# Binding a helical surface on a rhodanese domain-containing protein

How does a small protein grip a surface where greasy and charged side chains sit side by side? This site on a rhodanese domain-containing protein mixes isoleucine and leucine with histidine, threonine, glutamate, lysine and arginine. Covering nonpolar groups is generally favorable, but a polar group that loses its water needs a new partner.

The target sequence is: MNHSNDIKAREIKERLTNNELLNLLDVREKIEYHTHNIGGLNIPVGKLKESLEQLQWQYNDEIIVICSAGLRSETAKSILEQNGYQNVRNLTGGLLAIEKLQSI

The starting design, a minibinder of 67 residues, is: SLRIRRFLRPNIGNFRSPREMIEYIEDFIRERERELEELGLDDSIMRGTIEFLREVLEFLREWVRRN

Here is the predicted structure of the unmutated complex.
């Protein structure tokens, strides 16, 4: 079972503001992604296990998994870790947490 | 509107017809609203998505009615 390596919205915002390239995996449905997103690769969590070959990241690469509130991305993190990915970070609170930072 | 057209461009190829897309979006909204109610979640991102998707539904239903 995965223990905390989660990432908070403040860290993501700072790294994006500094133009850092992040390996973002948004696991919401495609219609959600096309309504609003912060970029990255979009693979719905329900299709992630069958779509692992689309990930061109190495097993030790930092991968930040994202959903709306952090729940579906917890599942995505578990799937990735069960399939050999060693540095998977869930965005705590999802896109909602990022939205709350921008309002301050 | 421009926002709806930008949404439809990458999604329209995933469906066999506007009717099929309408049904998918209707099901999505119903399932997500049920989850929000059952879990008591205050998820403004999901609520905003649902509000926008209702606008998309209105557009698609009008298009189907005219064609």
């Amino acid at each position: 079972m995965n223990h905390s390596n989660d990432i908070k919205a403040r860290e993501i915002k700072e790294r994006l503001t500094n133009n850092e390239l992040l390996n973002l995996l948004d696991v919401r449905e495609k219609i959600e992604y096309h309504t609003h997103n912060i970029g990255g690769l979009n693979i719905p969590v329900g299709k992630l296990k069958e779509s692992l070959e689309q990930l061109q990241w190495q097993y030790n690469d930092e991968i930040i998994v994202i959903c709306s509130a952090g729940l579906r991305s917890e599942t995505a993190k578990s799937i990735l870790e069960q399939n050999g990915y060693q540095n998977v970070r869930n965005l705590t609170g999802g896109l909602l947490a990022i939205e709350k930072l921008q309002s301050i | 509107s421009l926002r709806i057209r930008r949404f439809l461009r990458p999604n329209i190829g995933n469906f066999r017809s506007p009717r099929e897309m309408i049904e998918y979006i209707e099901d999505f909204i119903r399932e997500r609203e049920r989850e929000l109610e059952e879990l008591g979640l205050d998820d403004s991102i999901m609520r905003g998505t649902i509000e926008f998707l209702r606008e998309v539904l209105e557009f698609l239903r009008e298009w189907v009615r005219r064609n």

All structures and binding outcomes here are computer predictions, not measurements.

At the start, binder helix 1 lies against target Ile31 and His34, and helix 2 meets target Glu29, Ile31 and Glu32. Helix 3 stretches from target Leu95, Leu96 and Glu99 across to Glu32 and Thr35. Each step makes one or two replacements in the parent, meaning the best design so far.

## The target surface around Ile31

Step 1 is L53Y, which in terms of predicted binding is a setback from the parent. Binder Leu53, on helix 3, only grazes target Ile31. With tyrosine there, the binder cannot be placed reliably on the target. A light contact need not mean spare room, and the larger, rigid ring may not fit. The starting design remains the parent.

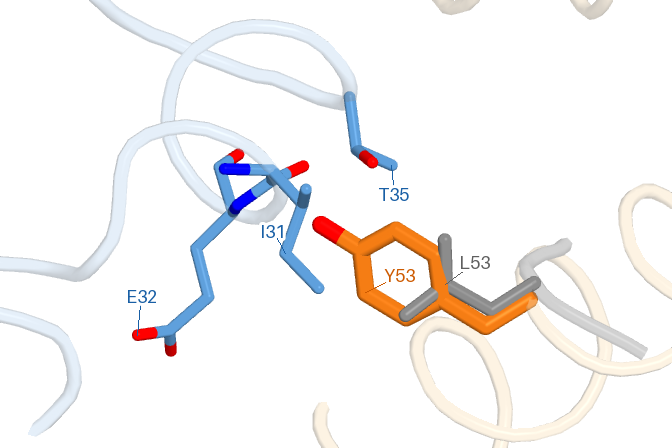
L53Y is laid onto the parent's pose, with the old side chain gray, the new one orange, and target Ile31, Glu32 and Thr35 blue. The close-ups each come from a single predicted structure, whose polar contacts are dashed; the description keeps to bonds found in a majority of the models.

In step 2, the F28I/S44A change seems to hurt modelled binding. Binder Phe28, on helix 2, rests against target Glu29, Ile31 and Glu32, while binder Ser44, on helix 3, hydrogen-bonds to target Glu99. Isoleucine lacks the broad aromatic face, and alanine lacks the hydroxyl. No dependable arrangement emerges, and either loss could be responsible. Neither replacement is kept.

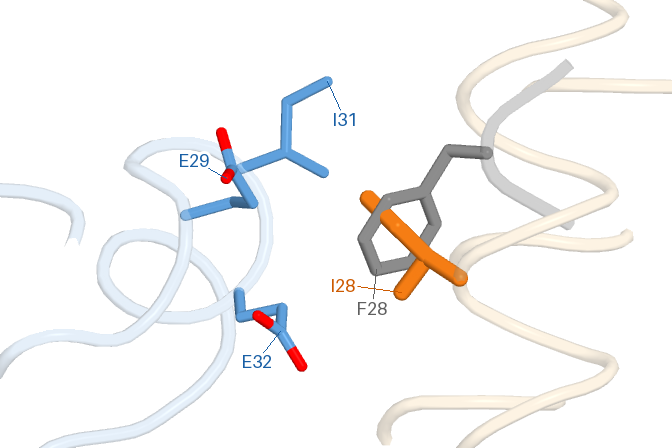
F28I is shown beside target Glu29, Ile31 and Glu32.

In step 3, F7Y is predicted to weaken binding. Binder Phe7, on helix 1, lies against target Ile31 and His34. Tyrosine adds only a hydroxyl, yet the binder's placement becomes uncertain. One inference is that the tip of the ring sits where a polar group finds too little room or no partner. Phenylalanine stays.

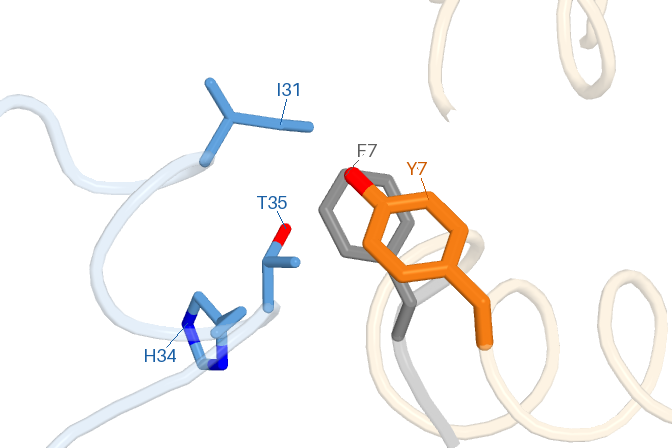
F7Y appears with target Ile31, His34 and Thr35.

Step 4, R3Y/T49H, falls behind the parent in computed binding. Binder Arg3, on helix 1, just brushes target Thr35, and binder Thr49, on helix 3, fits against target Glu32 and Thr35. Both replacements introduce rings, which might crowd this spot, but there is no trustworthy structure to show whether either does. The parent is unchanged.

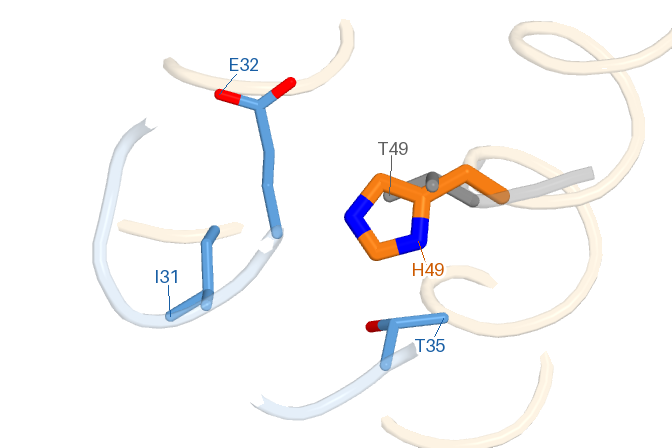
T49H is laid onto the parent's pose near target Ile31, Glu32 and Thr35.

In step 5, the Y24W change appears to harm predicted binding. Binder Tyr24, on helix 2, hydrogen-bonds to target Glu29 and leans on target Ile31. Tryptophan is wider and carries its hydrogen-bond donor elsewhere, so it may reproduce neither interaction well. Its own contacts are unresolved, and tyrosine is retained.

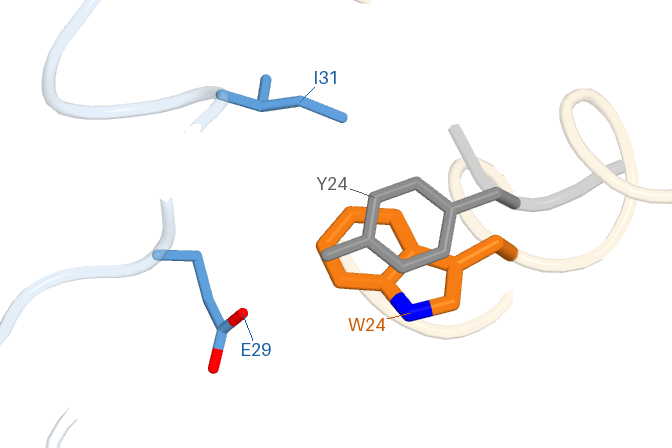
Y24W is shown next to target Glu29 and Ile31.

## Binder helix 2 and the edges of the site

In step 6, R32K is predicted to strengthen binding. Binder Arg32, on helix 2, has no lasting contact with the target, whereas the new lysine lies near target Arg72. Like charges ordinarily repel, so the contacts do not explain the gain. The R32K variant becomes the parent.

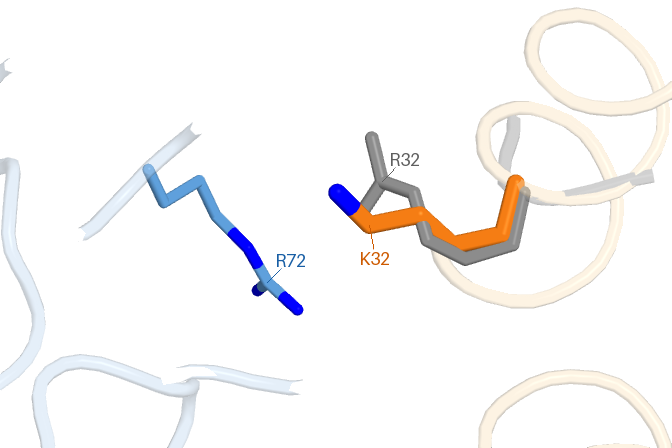
R32K is shown with target Arg72.

Step 7, F7Y/F28Y, is a large setback in expected binding. Both binder phenylalanines contact target Ile31, and each now gains a hydroxyl that is costly to bury without a partner. The variant has no convincing placement. F7Y is already unfavorable alone in step 3, but on a different parent, so the share due to F28Y is unclear. Both replacements are dropped.

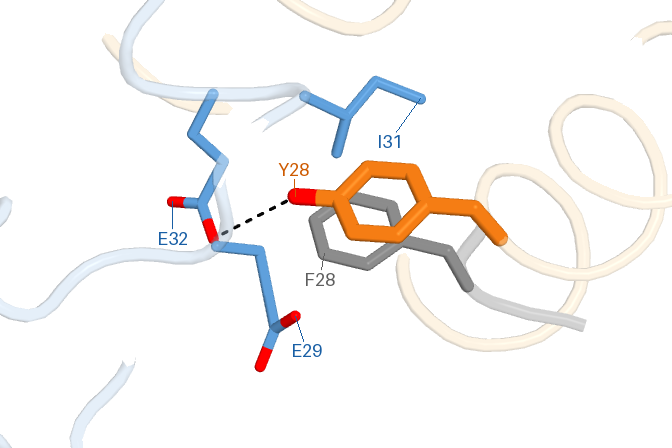
F28Y appears beside target Glu29, Ile31 and Glu32.

In step 8, the N11M/D43N change seems to help modelled binding greatly. On helix 1, binder Asn11 contacts target His34, while methionine extends across target Lys30, Ile31 and His34. Its flexible, nonpolar chain plausibly suits both the isoleucine and the hydrocarbon stem of the lysine. In the binder loop before helix 3, Asp43 skims target Ser68 and Ala69, whereas Asn43 settles against target Leu96. This step alone cannot divide the credit, and both replacements enter the parent.

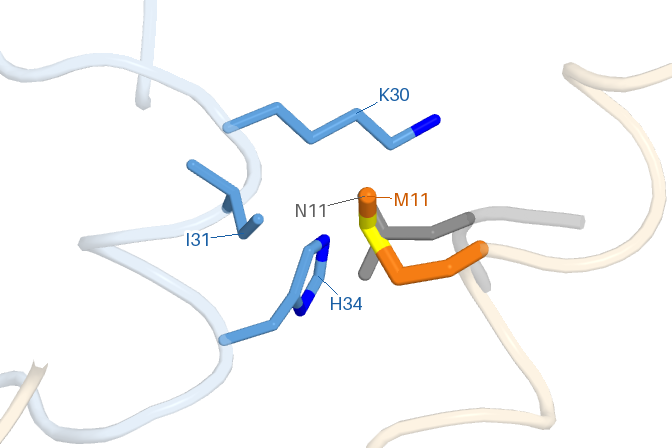
N11M is shown with target Lys30, Ile31 and His34.

In step 9, N43D is predicted to leave binding about the same. Binder Asn43 rests on target Leu96, and the restored aspartate makes only glancing contact with target Ser68 and Leu96. Because this variant keeps binder Met11 and holds its ground, N11M appears to account for the large gain in step 8. The parent keeps Asn43.

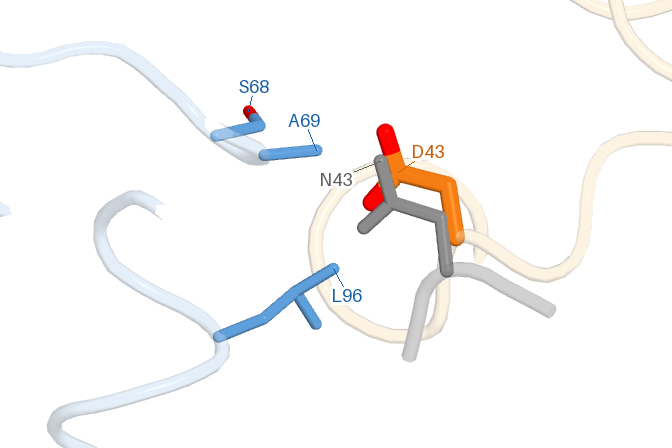
N43D appears near target Ser68, Ala69 and Leu96.

## The aromatic side chains of binder helices 1 and 2

Step 10, F28I, falls far behind the parent in predicted binding. In this parent, binder Phe28 covers target Ile31 and Glu32, and with isoleucine the complex is no longer well defined. Unlike step 2, this comparison isolates the replacement. Hydrophobicity alone seems insufficient, perhaps because a short, branched side chain cannot span the same surface as a flat ring. The parent stands.

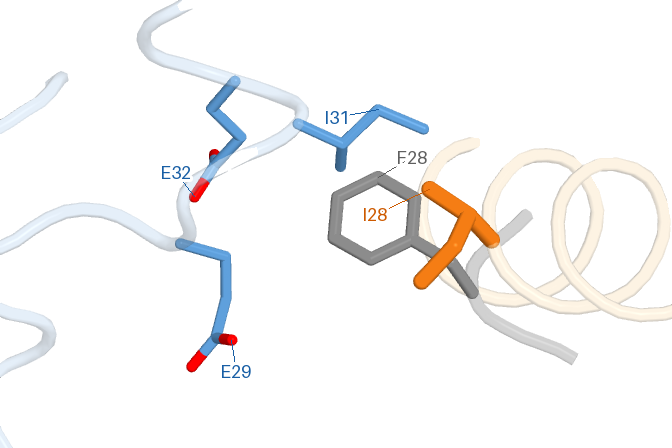
F28I is shown against target Glu29, Ile31 and Glu32.

In step 11, the F7L/N14W change appears to hurt computed binding. Binder Leu7 keeps the phenylalanine's contact with target His34 but loses target Ile31. Further along helix 1, binder Asn14 hardly reaches target Lys30, while tryptophan lies against both Lys30 and His34. Binder Met11 loses those same partners, so the tryptophan may be displacing a useful neighbor. Either replacement could cause the decline, and neither is kept.

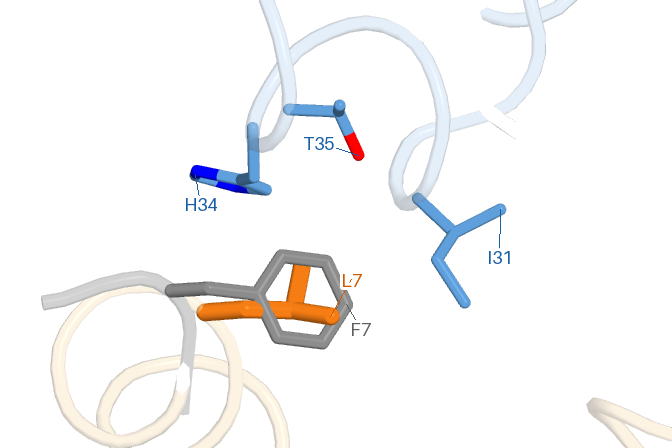
F7L appears with target Ile31, His34 and Thr35.

In step 12, F28H is predicted to weaken binding sharply. Binder His28 retains the contact with target Ile31, gives up target Glu32 and hydrogen-bonds to target Glu29, with the binder now sitting differently. The smaller, more polar ring probably supports the original fit poorly, and the new bond does not compensate. Phe28 stays in the parent.

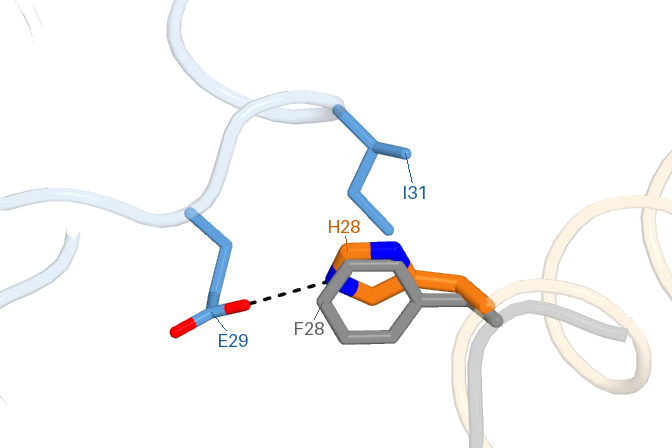
F28H is shown near target Glu29 and Ile31, with the old binder laid onto the new pose.

Step 13, F28Y/S44Y, is a large loss in modelled binding. Binder Tyr28 still covers target Ile31 and Glu32 and adds a hydrogen bond to the latter. Binder Tyr44 trades the serine's hydrogen bond to target Glu99 for packing against target Leu96 and Glu99. These contacts do not readily explain so large a drop, though stripping water from a hydroxyl or a carboxylate could contribute. The pair is set aside.

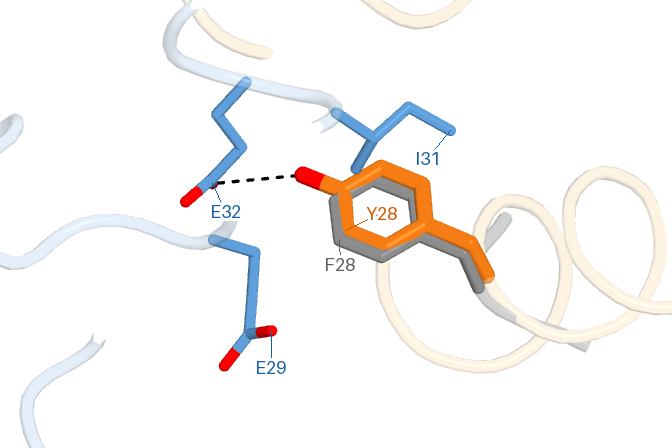
F28Y is drawn with target Glu29, Ile31 and Glu32.

## From target Lys30 across to Leu96

In step 14, the M11Q/I25Y change seems to hurt predicted binding badly. Binder Met11 spans target Lys30, Ile31 and His34, while binder Ile25, on helix 2, only grazes target Ile31. Glutamine has roughly methionine's reach but ends in a polar amide, and tyrosine adds bulk at position 25. With the binder's placement in doubt, these possible causes cannot be separated. The parent is retained.

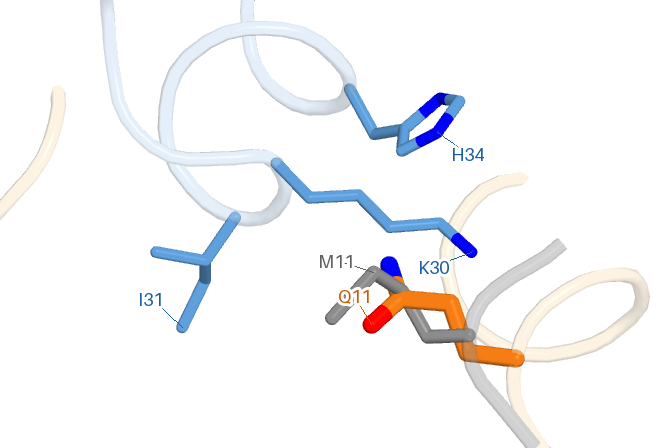
M11Q is laid onto the parent's pose beside target Lys30, Ile31 and His34.

In step 15, M11N/I45E is expected to weaken binding greatly. The first replacement gives up the methionine's reach to target Lys30 and Ile31. The second puts a charge on helix 3, where binder Ile45 meets target Leu95, Leu96 and Glu99. No reliable complex results. Given steps 8 and 9, losing methionine could be enough by itself, so this says little about the glutamate. Neither is carried forward.

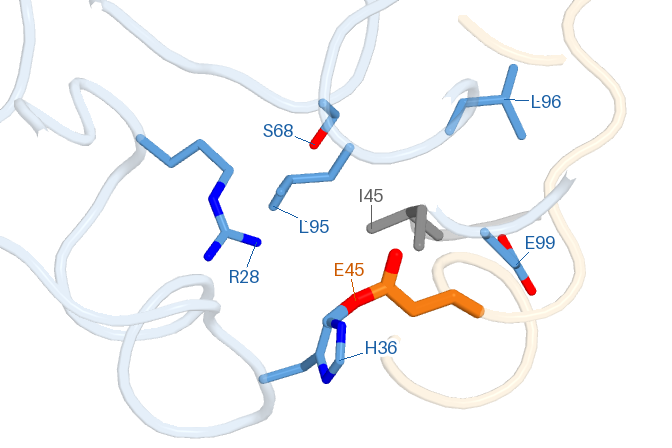
I45E appears among target residues including Leu95, Leu96 and Glu99.

Step 16, N14D, improves on the parent in computed binding. Where binder Asn14 only brushes target Lys30, aspartate forms a salt bridge with it, adding a complementary charge with almost no change in size. Elsewhere, the backbone of binder Pro10 gains a hydrogen bond to the same lysine, and target Thr35 gains packing from binder Phe7 and a hydrogen bond from binder Thr49. The salt bridge may help seat the whole binder. This variant becomes the parent.

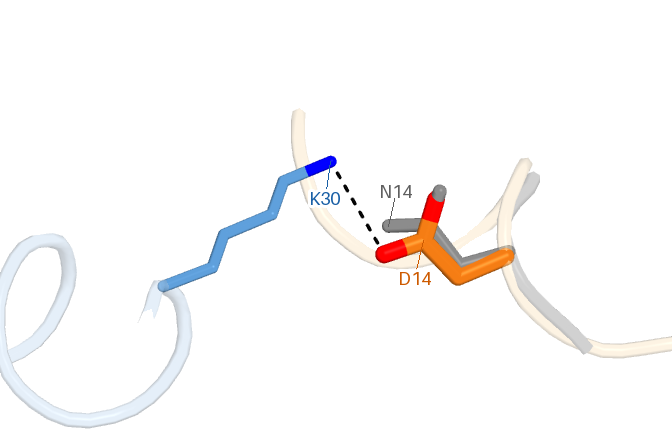
N14D is shown with target Lys30.

In step 17, the F7M/T49I change appears to harm modelled binding. Binder Phe7 reaches target Ile31, His34 and Thr35, but methionine holds only His34. Binder Ile49 touches target Glu32 and Thr35 yet cannot make the threonine's hydrogen bond to Thr35. Meanwhile binder Leu53 loses target Thr35, and binder Ile45 picks up target His36. The missing ring, the missing hydroxyl or both may be responsible. The parent stands.

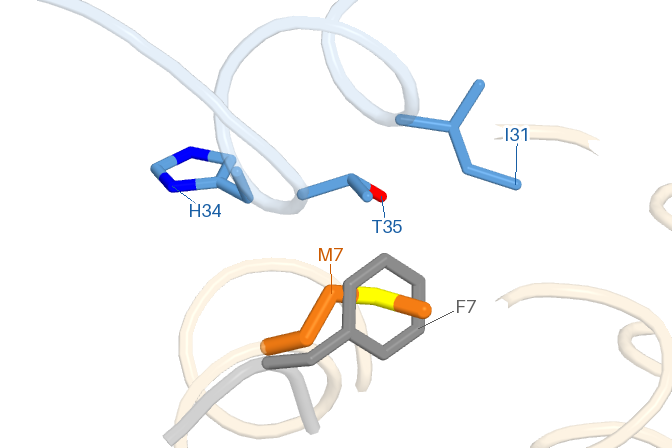
F7M appears beside target Ile31, His34 and Thr35.

In step 18, M11K/I45M is predicted to weaken binding severely. Lysine brings a positive charge to where binder Met11 lies against target Lys30, Ile31 and His34, a plausible mismatch. Methionine at binder position 45 stays nonpolar but offers a different shape to target Leu95, Leu96 and Glu99. The new contacts are uncertain and neither replacement is isolated. Both are dropped.

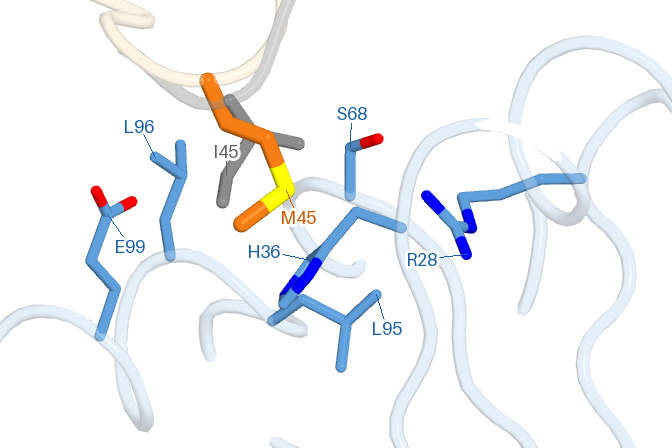
I45M is shown among target residues including Leu95, Leu96 and Glu99.

Step 19, I45D, is neither a clear gain nor a clear loss in predicted binding. Binder Asp45 loses the isoleucine's contact with target Leu95 but keeps Leu96, and it hydrogen-bonds to target His36 and Ser68. Its backbone bonds to target Glu99, although the two negative charges lie close. Binder Asn43 gains a hydrogen bond to target Ser68, while binder Met46 leaves target Glu32 and binder Thr49 loses its bond to target Thr35. Gains and losses apparently cancel, and the parent keeps Ile45.

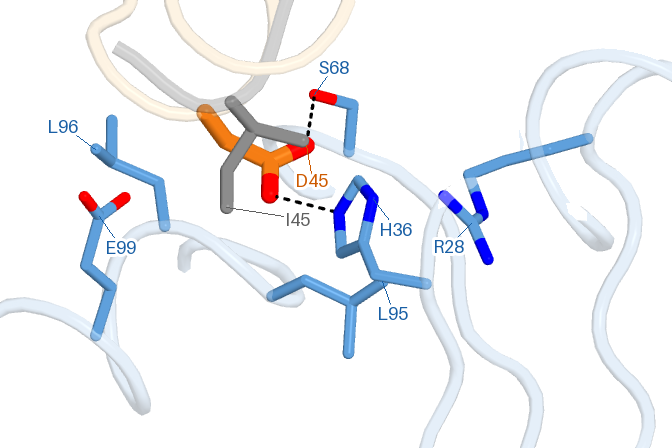
I45D is shown with target Arg28, His36, Ser68, Leu95, Leu96 and Glu99.

## The interface as a whole

The best design is the parent from step 16, which carries N11M/N14D/R32K/D43N. It is predicted to bind far better than the start, and its interface is modelled with confidence.

Its sequence is: SLRIRRFLRPMIGDFRSPREMIEYIEDFIREKERELEELGLDNSIMRGTIEFLREVLEFLREWVRRN

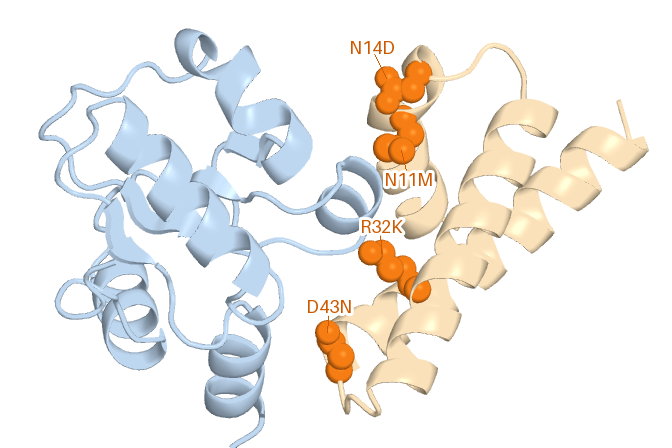
The final complex shows the target in pale blue and the binder in pale orange, with side chains that differ from the start as orange spheres.

The predictions favor a closely fitted, largely nonpolar cover over target Ile31, His34 and Thr35. On the binder, that means phenylalanine at positions 7 and 28 and methionine at 11, supported by Tyr24 and Leu53. Binder Thr49 adds a hydrogen bond to target Thr35, although its contribution is never tested alone.

At the edges, they favor a small acidic residue at binder position 14, facing target Lys30, and lysine over arginine at binder position 32, for reasons the contacts leave open. The region near target Leu96 looks more tolerant: binder position 43 accepts asparagine or aspartate, and position 45 accepts isoleucine's packing or aspartate's hydrogen bonds.

They disfavor a hydroxyl on binder Phe7, isoleucine or histidine at 28, tryptophan at 24 and tyrosine at 53. Polar or charged residues at 11 also look unsuitable, though that evidence comes from paired replacements. Overall, the predictions favor preserving the shape of the central nonpolar side chains and placing charge at the rim where the target offers a partner.